Client: The target is a glutaredoxin domain-containing protein from Candidatus Omnitrophica bacterium 4484_70.2: MTNLKKDIYLKLMEEIILFSGEGCPACDEVKKHLKNPSRIKIVDVTKDEDYARLAFENDILAIPTVAIKTSDGIKKCELKFEGNTVKAKCGNKEIIL

The starting antibody Fv, numbered sequentially along each chain, is: VH: EVQLVESGGGLVKPGGSLRLSCAASGFTFGNYAYSWVRQTPEKRLEWVATIWFGGSITYFPDSVQGRFTISRDNAKNSLYLQMNSLRAEDTAVYYCARLYQSNGDEEGFSWGQGTTVTVSS VL: DIVMTQTPLSLSVTPGQPASISCKSSQSLVKSDGDNRLNWYLQKPGQSPQLLIYLASKRASGVPDRFSGSGSGTDFTLKISRVEAEDVGVYYCLQSYSLLRTFGGGTKVEIK

Modelled complex:
Amino acid sequence: MTNLKKDIYLKLMEEIILFSGEGCPACDEVKKHLKNPSRIKIVDVTKDEDYARLAFENDILAIPTVAIKTSDGIKKCELKFEGNTVKAKCGNKEIIL
Amino acid sequence: EVQLVESGGGLVKPGGSLRLSCAASGFTFGNYAYSWVRQTPEKRLEWVATIWFGGSITYFPDSVQGRFTISRDNAKNSLYLQMNSLRAEDTAVYYCARLYQSNGDEEGFSWGQGTTVTVSS
Amino acid sequence: DIVMTQTPLSLSVTPGQPASISCKSSQSLVKSDGDNRLNWYLQKPGQSPQLLIYLASKRASGVPDRFSGSGSGTDFTLKISRVEAEDVGVYYCLQSYSLLRTFGGGTKVEIK
């Protein structure tokens, strides 16, 4: 299996999105503590109208908010700090961010 | 503590205008979407405006579209509702509401004490 | 607009007895994820509405287990297994299926 084929497979399983924006200290704290920033799509709902609309259409009522995008839609996660580690609890699943 | 304080209500004749203000404290204002919700004398709750992060996305029901404008000033921790061409059916207590979410998909809102708008001849 | 019809308009309940409130929507509130976009709120005197139930059947944080929600599609029910004095107020259902969020007309619950 080629690396490109593997990358496509992983993207089709889950996409982790951090909804953020400018002038958001709590967003900055999350970004500082990311262990795997290359796995997380960070979007700016204050500058990019397409992402602001995505947040609006999926009832993202506050930032920062972490969500998982799958073929079935967007699932919002509970964001938690444990020491210098930030985690997302998405239903029964926890992800170290 | 989350605090929202509405002001600017009063008595106005049909066709008149009012500007409502909402001062927020106890949280980071810019991190939330906000709504104006009104409660009629019959105790019905009606959503009348929502403003999204940054302020460029706004949303209104048909009953007030074109007459009401919502704005936010994140630097002043303030939300505004400009109401024009007021009608008797706009009579209500107006609340500014912070929209929030917890546990990922649990959503709610909190509001202040409200400001009363009365539209009559 | 999605019309939300709530019954009864009021309930007078003996303490410790059950209460039941109905909410009907003019269209289905089920989204593609299988969840119903229907919430229940309690407005106590002088307070903002407090979330009780979300996604039709899930209790919000800190809400006692005497509150339960059920139903699917267009028909939803809030039940209080034993009404207490602190439960008095006006109950509202709210649909979040559409961008035009709409409330039910409210149900006043009081102790007799």
């Amino acid at each position: 299996m080629t690396n490109l084929k593997k990358d496509i497979y992983l993207k089709l399983m889950e996409e982790i999105i951090l909804f953020s924006g400018e002038g958001c200290p709590a967003c900055d704290e999350v970004k500082k503590h990311l262990k795997n920033p290359s796995r997380i799509k960070i979007v700016d709902v204050t500058k990019d109208e397409d992402y602001a609309r995505l947040a609006f259409e999926n009832d993202i009522l506050a930032i920062p908010t972490v969500a998982i995008k799958t073929s079935d839609g967007i699932k919002k996660c509970e964001l938690k700090f444990e020491g210098n580690t930030v985690k997302a609890k998405c239903g029964n699943k926890e992800i170290i961010l | 503590e989350v605090q929202l304080v509405e002001s600017g209500g009063g008595l106005v004749k049909p066709g008149g205008s009012l500007r409502l203000s909402c001062a927020a404290s106890g949280f980071t204002f810019g991190n939330y979407a906000y709504s104006w919700v009104r409660q009629t004398p019959e105790k019905r709750l009606e959503w009348v405006a929502t403003i999204w992060f940054g302020g460029s996305i706004t949303y209104f029901p048909d009953s007030v579209q074109g007459r009401f404008t919502i704005s936010r000033d994140n630097a002043k921790n303030s939300l505004y509702l400009q109401m024009n061409s007021l009608r008797a059916e706009d009579t209500a207590v107006y609340y500014c509401a912070r929209l929030y979410q917890s546990n990922g998909d649990e959503e709610g809102f909190s509001w202040g004490q409200g400001t009363t708008v009365t539209v009559s001849s | 607009d999605i019309v939300m019809t709530q019954t009864p308009l009021s309930l007078s309940v003996t303490p410790g007895q059950p209460a039941s409130i109905s909410c009907k929507s003019s269209q289905s509130l089920v989204k593609s994820d299988g969840d119903n976009r229907l919430n229940w709120y309690l407005q106590k005197p002088g307070q903002s509405p407090q979330l009780l139930i979300y996604l039709a059947s899930k209790r919000a944080s800190g809400v006692p287990d005497r509150f339960s929600g059920s139903g699917s599609g267009t028909d939803f029910t809030l039940k209080i297994s034993r009404v207490e004095a602190e439960d008095v107020g006006v109950y509202y259902c709210l649909q979040s299926y559409s961008l035009l969020r709409t409330f039910g007309g409210g149900t006043k619950v009081e102790i007799k």

Consultant: Every structure and effect on binding here is a computed prediction, not a measurement.

Client: What about heavy-chain N31→S and Q101→N with light-chain L99→K? The old residues touch target I63, L61 and F56, respectively.

Consultant: Predicted affinity is much higher, making this candidate the incumbent. Heavy-chain S31 keeps the backbone hydrogen bond to I63, and N101 bonds to the backbones of target D59 and L61. Light-chain K99 still lies against F56 while bonding to the target's E57 backbone. The added polar contacts may explain the gain.

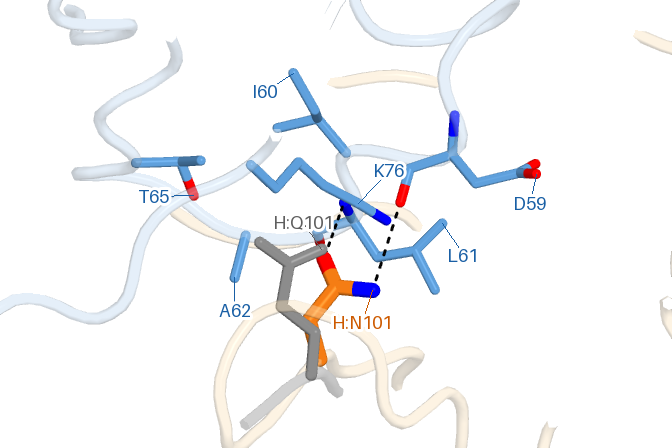
Heavy-chain Q101→N near target D59 and L61, with the old side chain gray, the new orange and target residues blue. Here and below, any dashes link polar atoms that lie close in one sampled model; the text follows the consensus of the predictions, so the two can differ.

Client: And heavy-chain F53→Q and G104→W? F53 nestles among target V45, T46 and I60 through I63; G104 grazes K76 and C77.

Consultant: The modelled interaction gets much weaker. Heavy-chain Q53 gains backbone hydrogen bonds but packs only against target V45, probably a poor trade in a greasy pocket. W104, now against target C77 and E78, may share the blame.

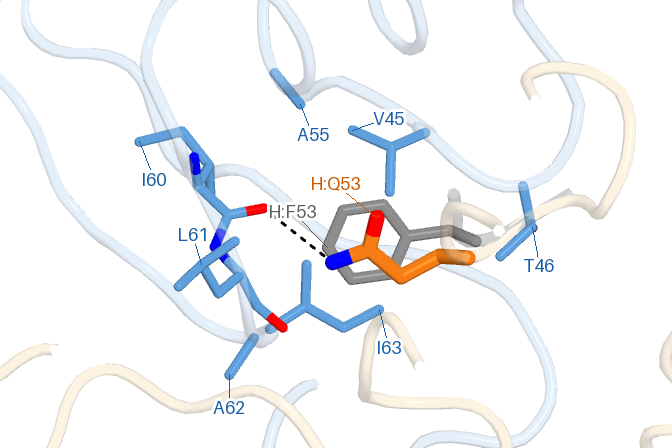
Heavy-chain F53→Q among target V45, T46 and I60 through I63.

Client: Suppose heavy-chain F53→I, in that pocket, comes with light-chain V30→L and K99→A? V30 has no lasting contact; K99 meets target F56 and E57.

Consultant: That is expected to hurt. Heavy-chain I53 retains most pocket contacts and light-chain L30 stays free. Light-chain A99 cannot hydrogen-bond to the E57 backbone, one plausible cost.

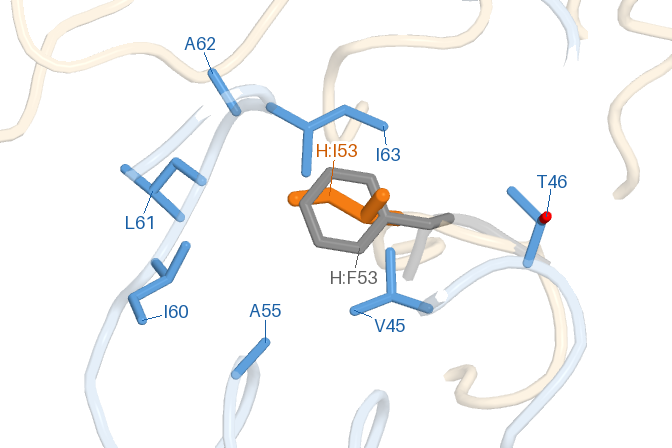
Heavy-chain F53→I beside target V45, L61 and I63.

Client: How about heavy-chain G54→L, which skims target V45 and T46, and light-chain S96→T, which skims D59?

Consultant: Predicted affinity rises, and this becomes the incumbent. Heavy-chain L54 rests on target helix residues E49 and A52, while light-chain T96 makes no lasting contact. Leucine probably covers surface that glycine leaves bare, though neither change is tried alone.

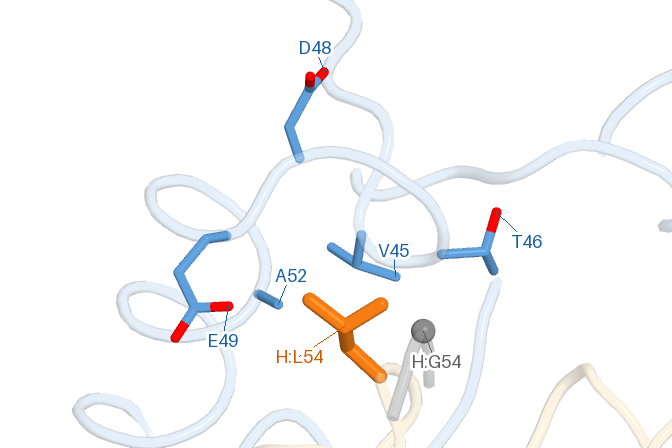
Heavy-chain G54→L near target E49 and A52.

Client: Take heavy-chain Y32→F and W52→M with light-chain R101→M. Y32 touches target A62, W52 meets F56, L61 and the I60 backbone, and R101 pairs with D59.

Consultant: The modelled interaction weakens. Heavy-chain F32 and M52 preserve the packing, but the hydrogen bond to I60 and the light-chain salt bridge disappear. Losing a positive partner for acidic D59 may matter.

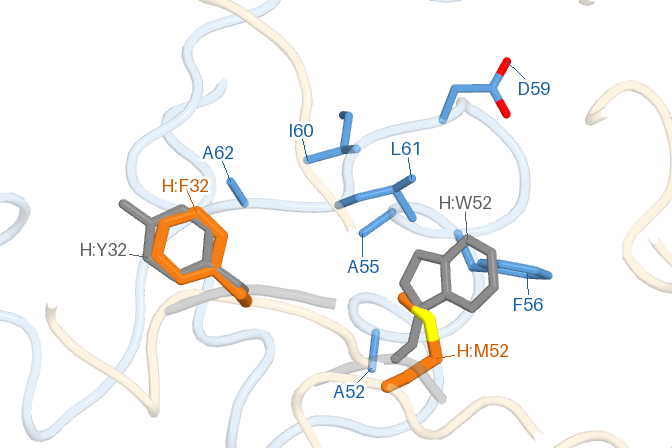
Heavy-chain W52→M and Y32→F around target F56, L61 and A62.

Client: What of heavy-chain Y100→N and N101→K with light-chain K99→M? Y100 brushes target L61 and A62, and N101 bonds to the D59 and L61 backbones. K99 now bonds to F56's backbone and pairs with D59.

Consultant: Predicted affinity falls sharply. Heavy-chain N100 has no stable contact, K101 only grazes the target, and light-chain M99 keeps just the F56 packing. Stripping polar contacts from this target loop is the likely cost.

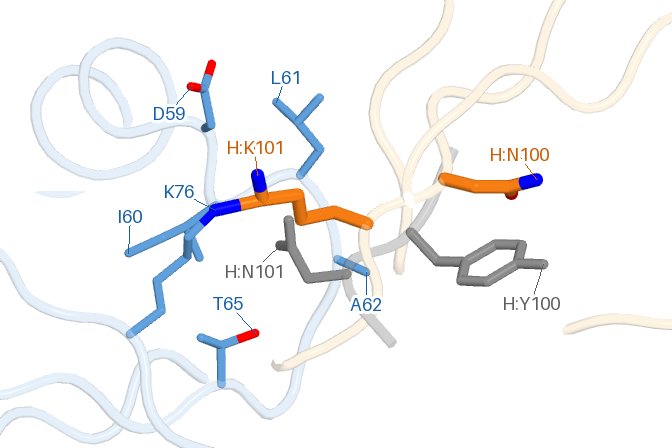
Heavy-chain N101→K and Y100→N near target D59, L61 and A62.

Client: And heavy-chain L99→P, against target L61, with light-chain K99→N, at F56 and D59?

Consultant: This pair is expected to hurt badly. Both retain their packing, but light-chain N99 loses the salt bridge and hydrogen bond. Heavy-chain N101 also loses its backbone bonds, perhaps because proline reshapes CDR-H3.

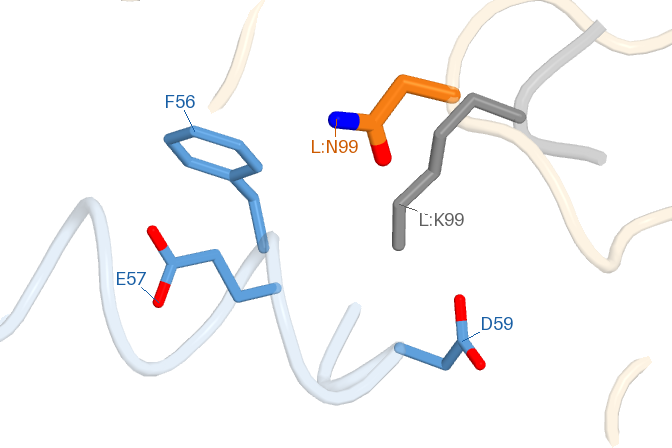
Light-chain K99→N beside target F56, E57 and D59.

Client: Consider heavy-chain A33→P, I57→W and D105→N. A33 bonds backbone to backbone with target L61, I57 lies on A52, R53 and F56, and D105 pairs with K76.

Consultant: The modelled interaction is far weaker. Proline lacks the backbone NH to donate a hydrogen bond, which may explain its slipping from L61. Heavy-chain W57 reaches target E49, R53 and F56, while neutral N105 gives up the salt bridge.

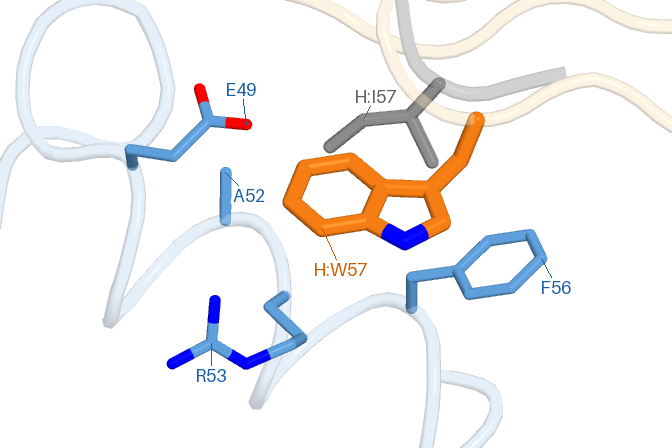
Heavy-chain I57→W against target E49, R53 and F56.

Client: What about heavy-chain A33→G, L54→F and N101→G? A33 and N101 hold target L61; L54 covers E49 and A52.

Consultant: Predicted affinity is much lower. Both glycines lose their hold on L61, possibly through added flexibility and reduced packing. Heavy-chain F54 shifts to target T46, K47 and E49.

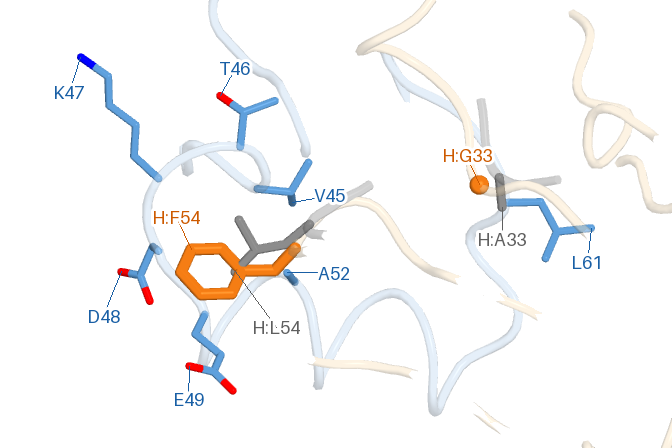
Heavy-chain L54→F and A33→G with target T46, K47, E49, A52 and L61.

Client: How do heavy-chain F53→D, I57→L and Y100→A fare? They start in the target's V45 pocket, on its A52 to F56 stretch and just beside L61, respectively.

Consultant: They are expected to hurt greatly. Heavy-chain D53 hardly engages the pocket, probably because burying a charge there is costly. L57 loses target F56, although A100 gains packing on L61.

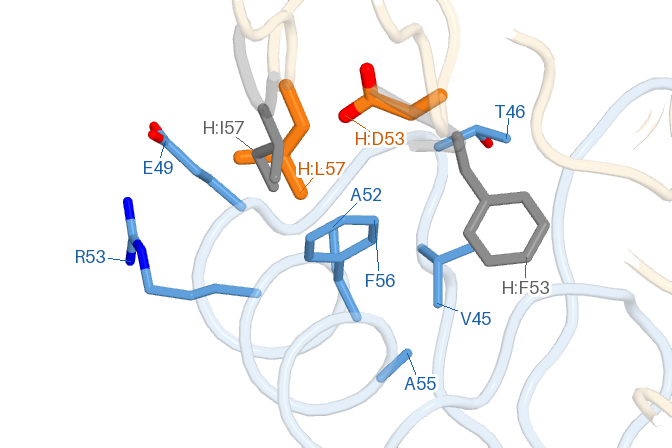
Heavy-chain F53→D and I57→L near target V45, A52, R53 and F56.

Client: And heavy-chain S31→F and E107→Q with light-chain K99→L? S31 holds target I63, E107 touches L61 near like-charged D59, and K99 engages F56 and D59.

Consultant: The modelled interaction gets substantially weaker. Heavy-chain F31 adds target G23 and C24, and Q107 removes a repulsion but scarcely reaches L61. Light-chain L99 forfeits lysine's polar contacts, which may outweigh any gains.

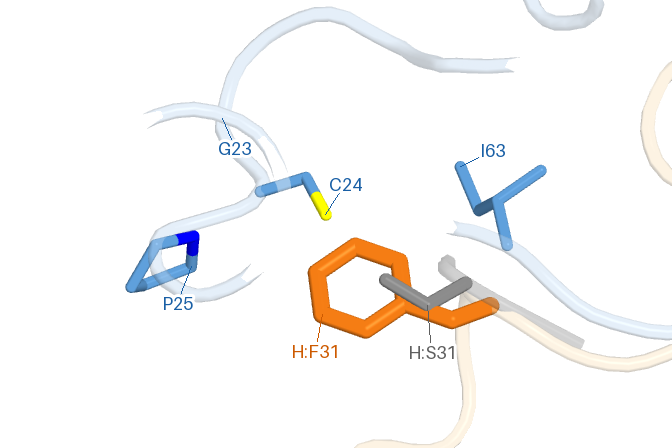
Heavy-chain S31→F beside target G23, C24 and I63.

Client: What about heavy-chain W52→A, F53→I and Y100→S? W52 meets target F56, I60 and L61, F53 fills the pocket, and Y100 brushes L61 and A62.

Consultant: Predicted affinity is higher, so this is the new incumbent. Heavy-chain A52, T50 and Y59 touch target F56, I53 holds the pocket, S100 settles on L61, and G104 bonds to K76. Smaller side chains may let the loops reseat. Since I53 also appears in a losing candidate, context seems to matter.

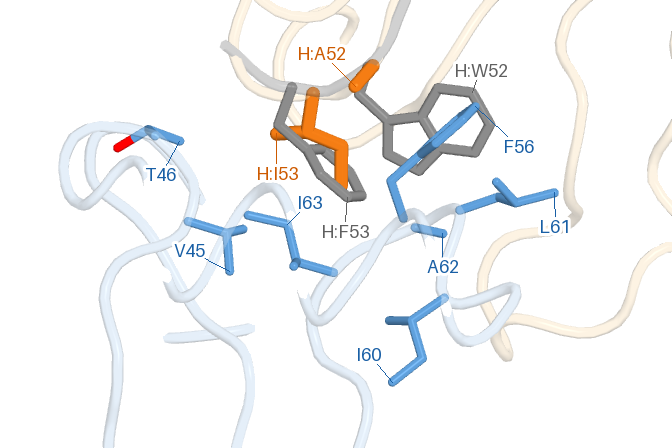
Heavy-chain F53→I and W52→A around target V45, F56, L61 and I63.

Client: Then heavy-chain A52→S, S100→W and G104→A? These contact target F56, L61 and K76, respectively.

Consultant: The combination is expected to hurt. Heavy-chain S52 keeps F56, but W100 leaves L61 and A104 loses the K76 bond. The extra bulk may unsettle CDR-H3.

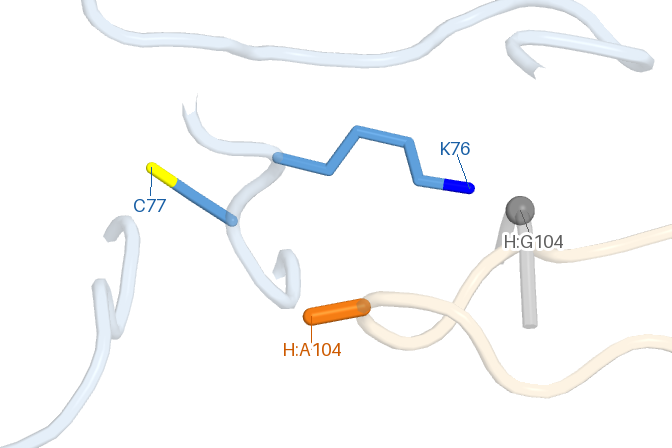
Heavy-chain G104→A near target K76 and C77, with the old binder overlaid on the new pose.

Client: And heavy-chain I53→P, in the pocket, with S56→Y, which has no lasting contact?

Consultant: Predicted affinity drops steeply. Heavy-chain P53 loses target V45, Y56 merely grazes T46, and L54 leaves E49 and A52. Proline may be distorting CDR-H2.

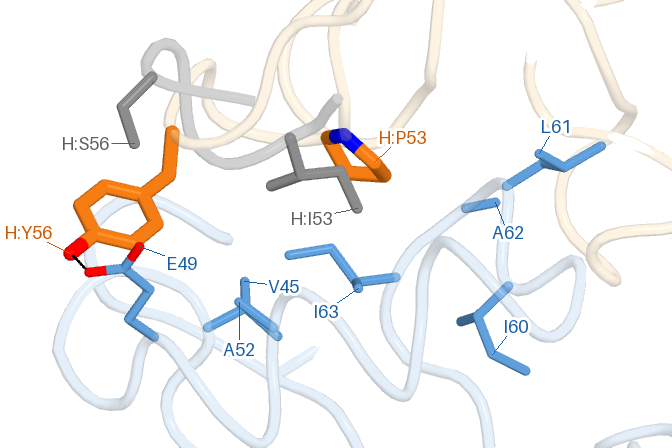
Heavy-chain I53→P and S56→Y near target V45, E49, A52 and L61.

Client: What of heavy-chain A52→I, L99→K and G104→H, currently at target F56, L61 and K76?

Consultant: The modelled interaction gets weaker. Heavy-chain I52 adds target A52 and K99 still touches L61, but H104 loses K76 and S100 leaves L61. Crowding, or a charge beside L61, could be responsible.

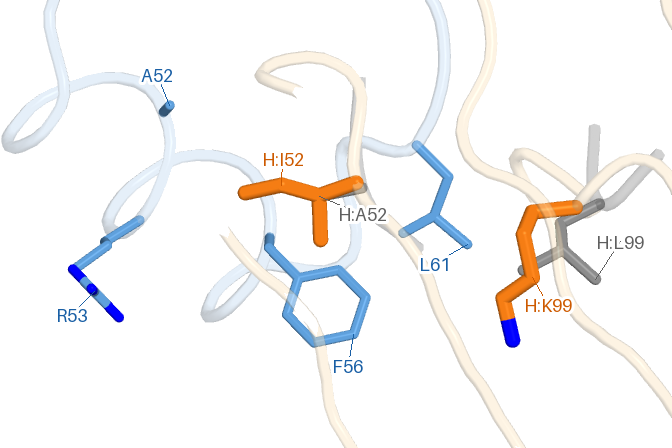
Heavy-chain A52→I and L99→K near target A52, F56 and L61.

Client: Which candidate is best overall?

Consultant: The incumbent, with far higher predicted affinity than the start and a confidently modelled interface. It carries heavy-chain N31→S, W52→A, F53→I, G54→L, Y100→S and Q101→N, plus light-chain S96→T and L99→K: VH: EVQLVESGGGLVKPGGSLRLSCAASGFTFGSYAYSWVRQTPEKRLEWVATIAILGSITYFPDSVQGRFTISRDNAKNSLYLQMNSLRAEDTAVYYCARLSNSNGDEEGFSWGQGTTVTVSS VL: DIVMTQTPLSLSVTPGQPASISCKSSQSLVKSDGDNRLNWYLQKPGQSPQLLIYLASKRASGVPDRFSGSGSGTDFTLKISRVEAEDVGVYYCLQTYSKLRTFGGGTKVEIK

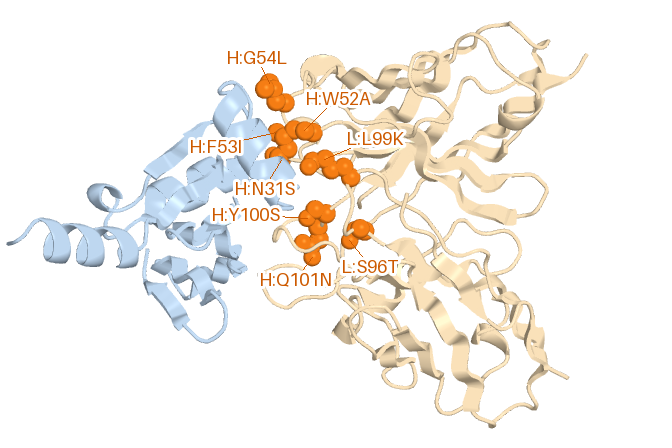
The final complex, with the target pale blue, the binder pale orange and changed side chains as orange spheres.

Client: What does this target want from a binder?

Consultant: The predictions favor backbone pairing with target I63 and L61 through heavy-chain S31 and A33, with heavy-chain L99 against L61. They favor a hydrophobic heavy-chain residue 53 in the pocket by V45, and aliphatic L54 and I57 along the target helix. Small heavy-chain residues at 52, 100 and 104 suit the best design. On the light chain, they favor K99 beside target F56 and E57, and positive K31 and R37 facing D59.

They disfavor polar or charged residues at heavy-chain 53, proline in these heavy-chain loops, and replacing light-chain K99 with a neutral residue. Because the changes come in groups, each single-position preference remains an inference.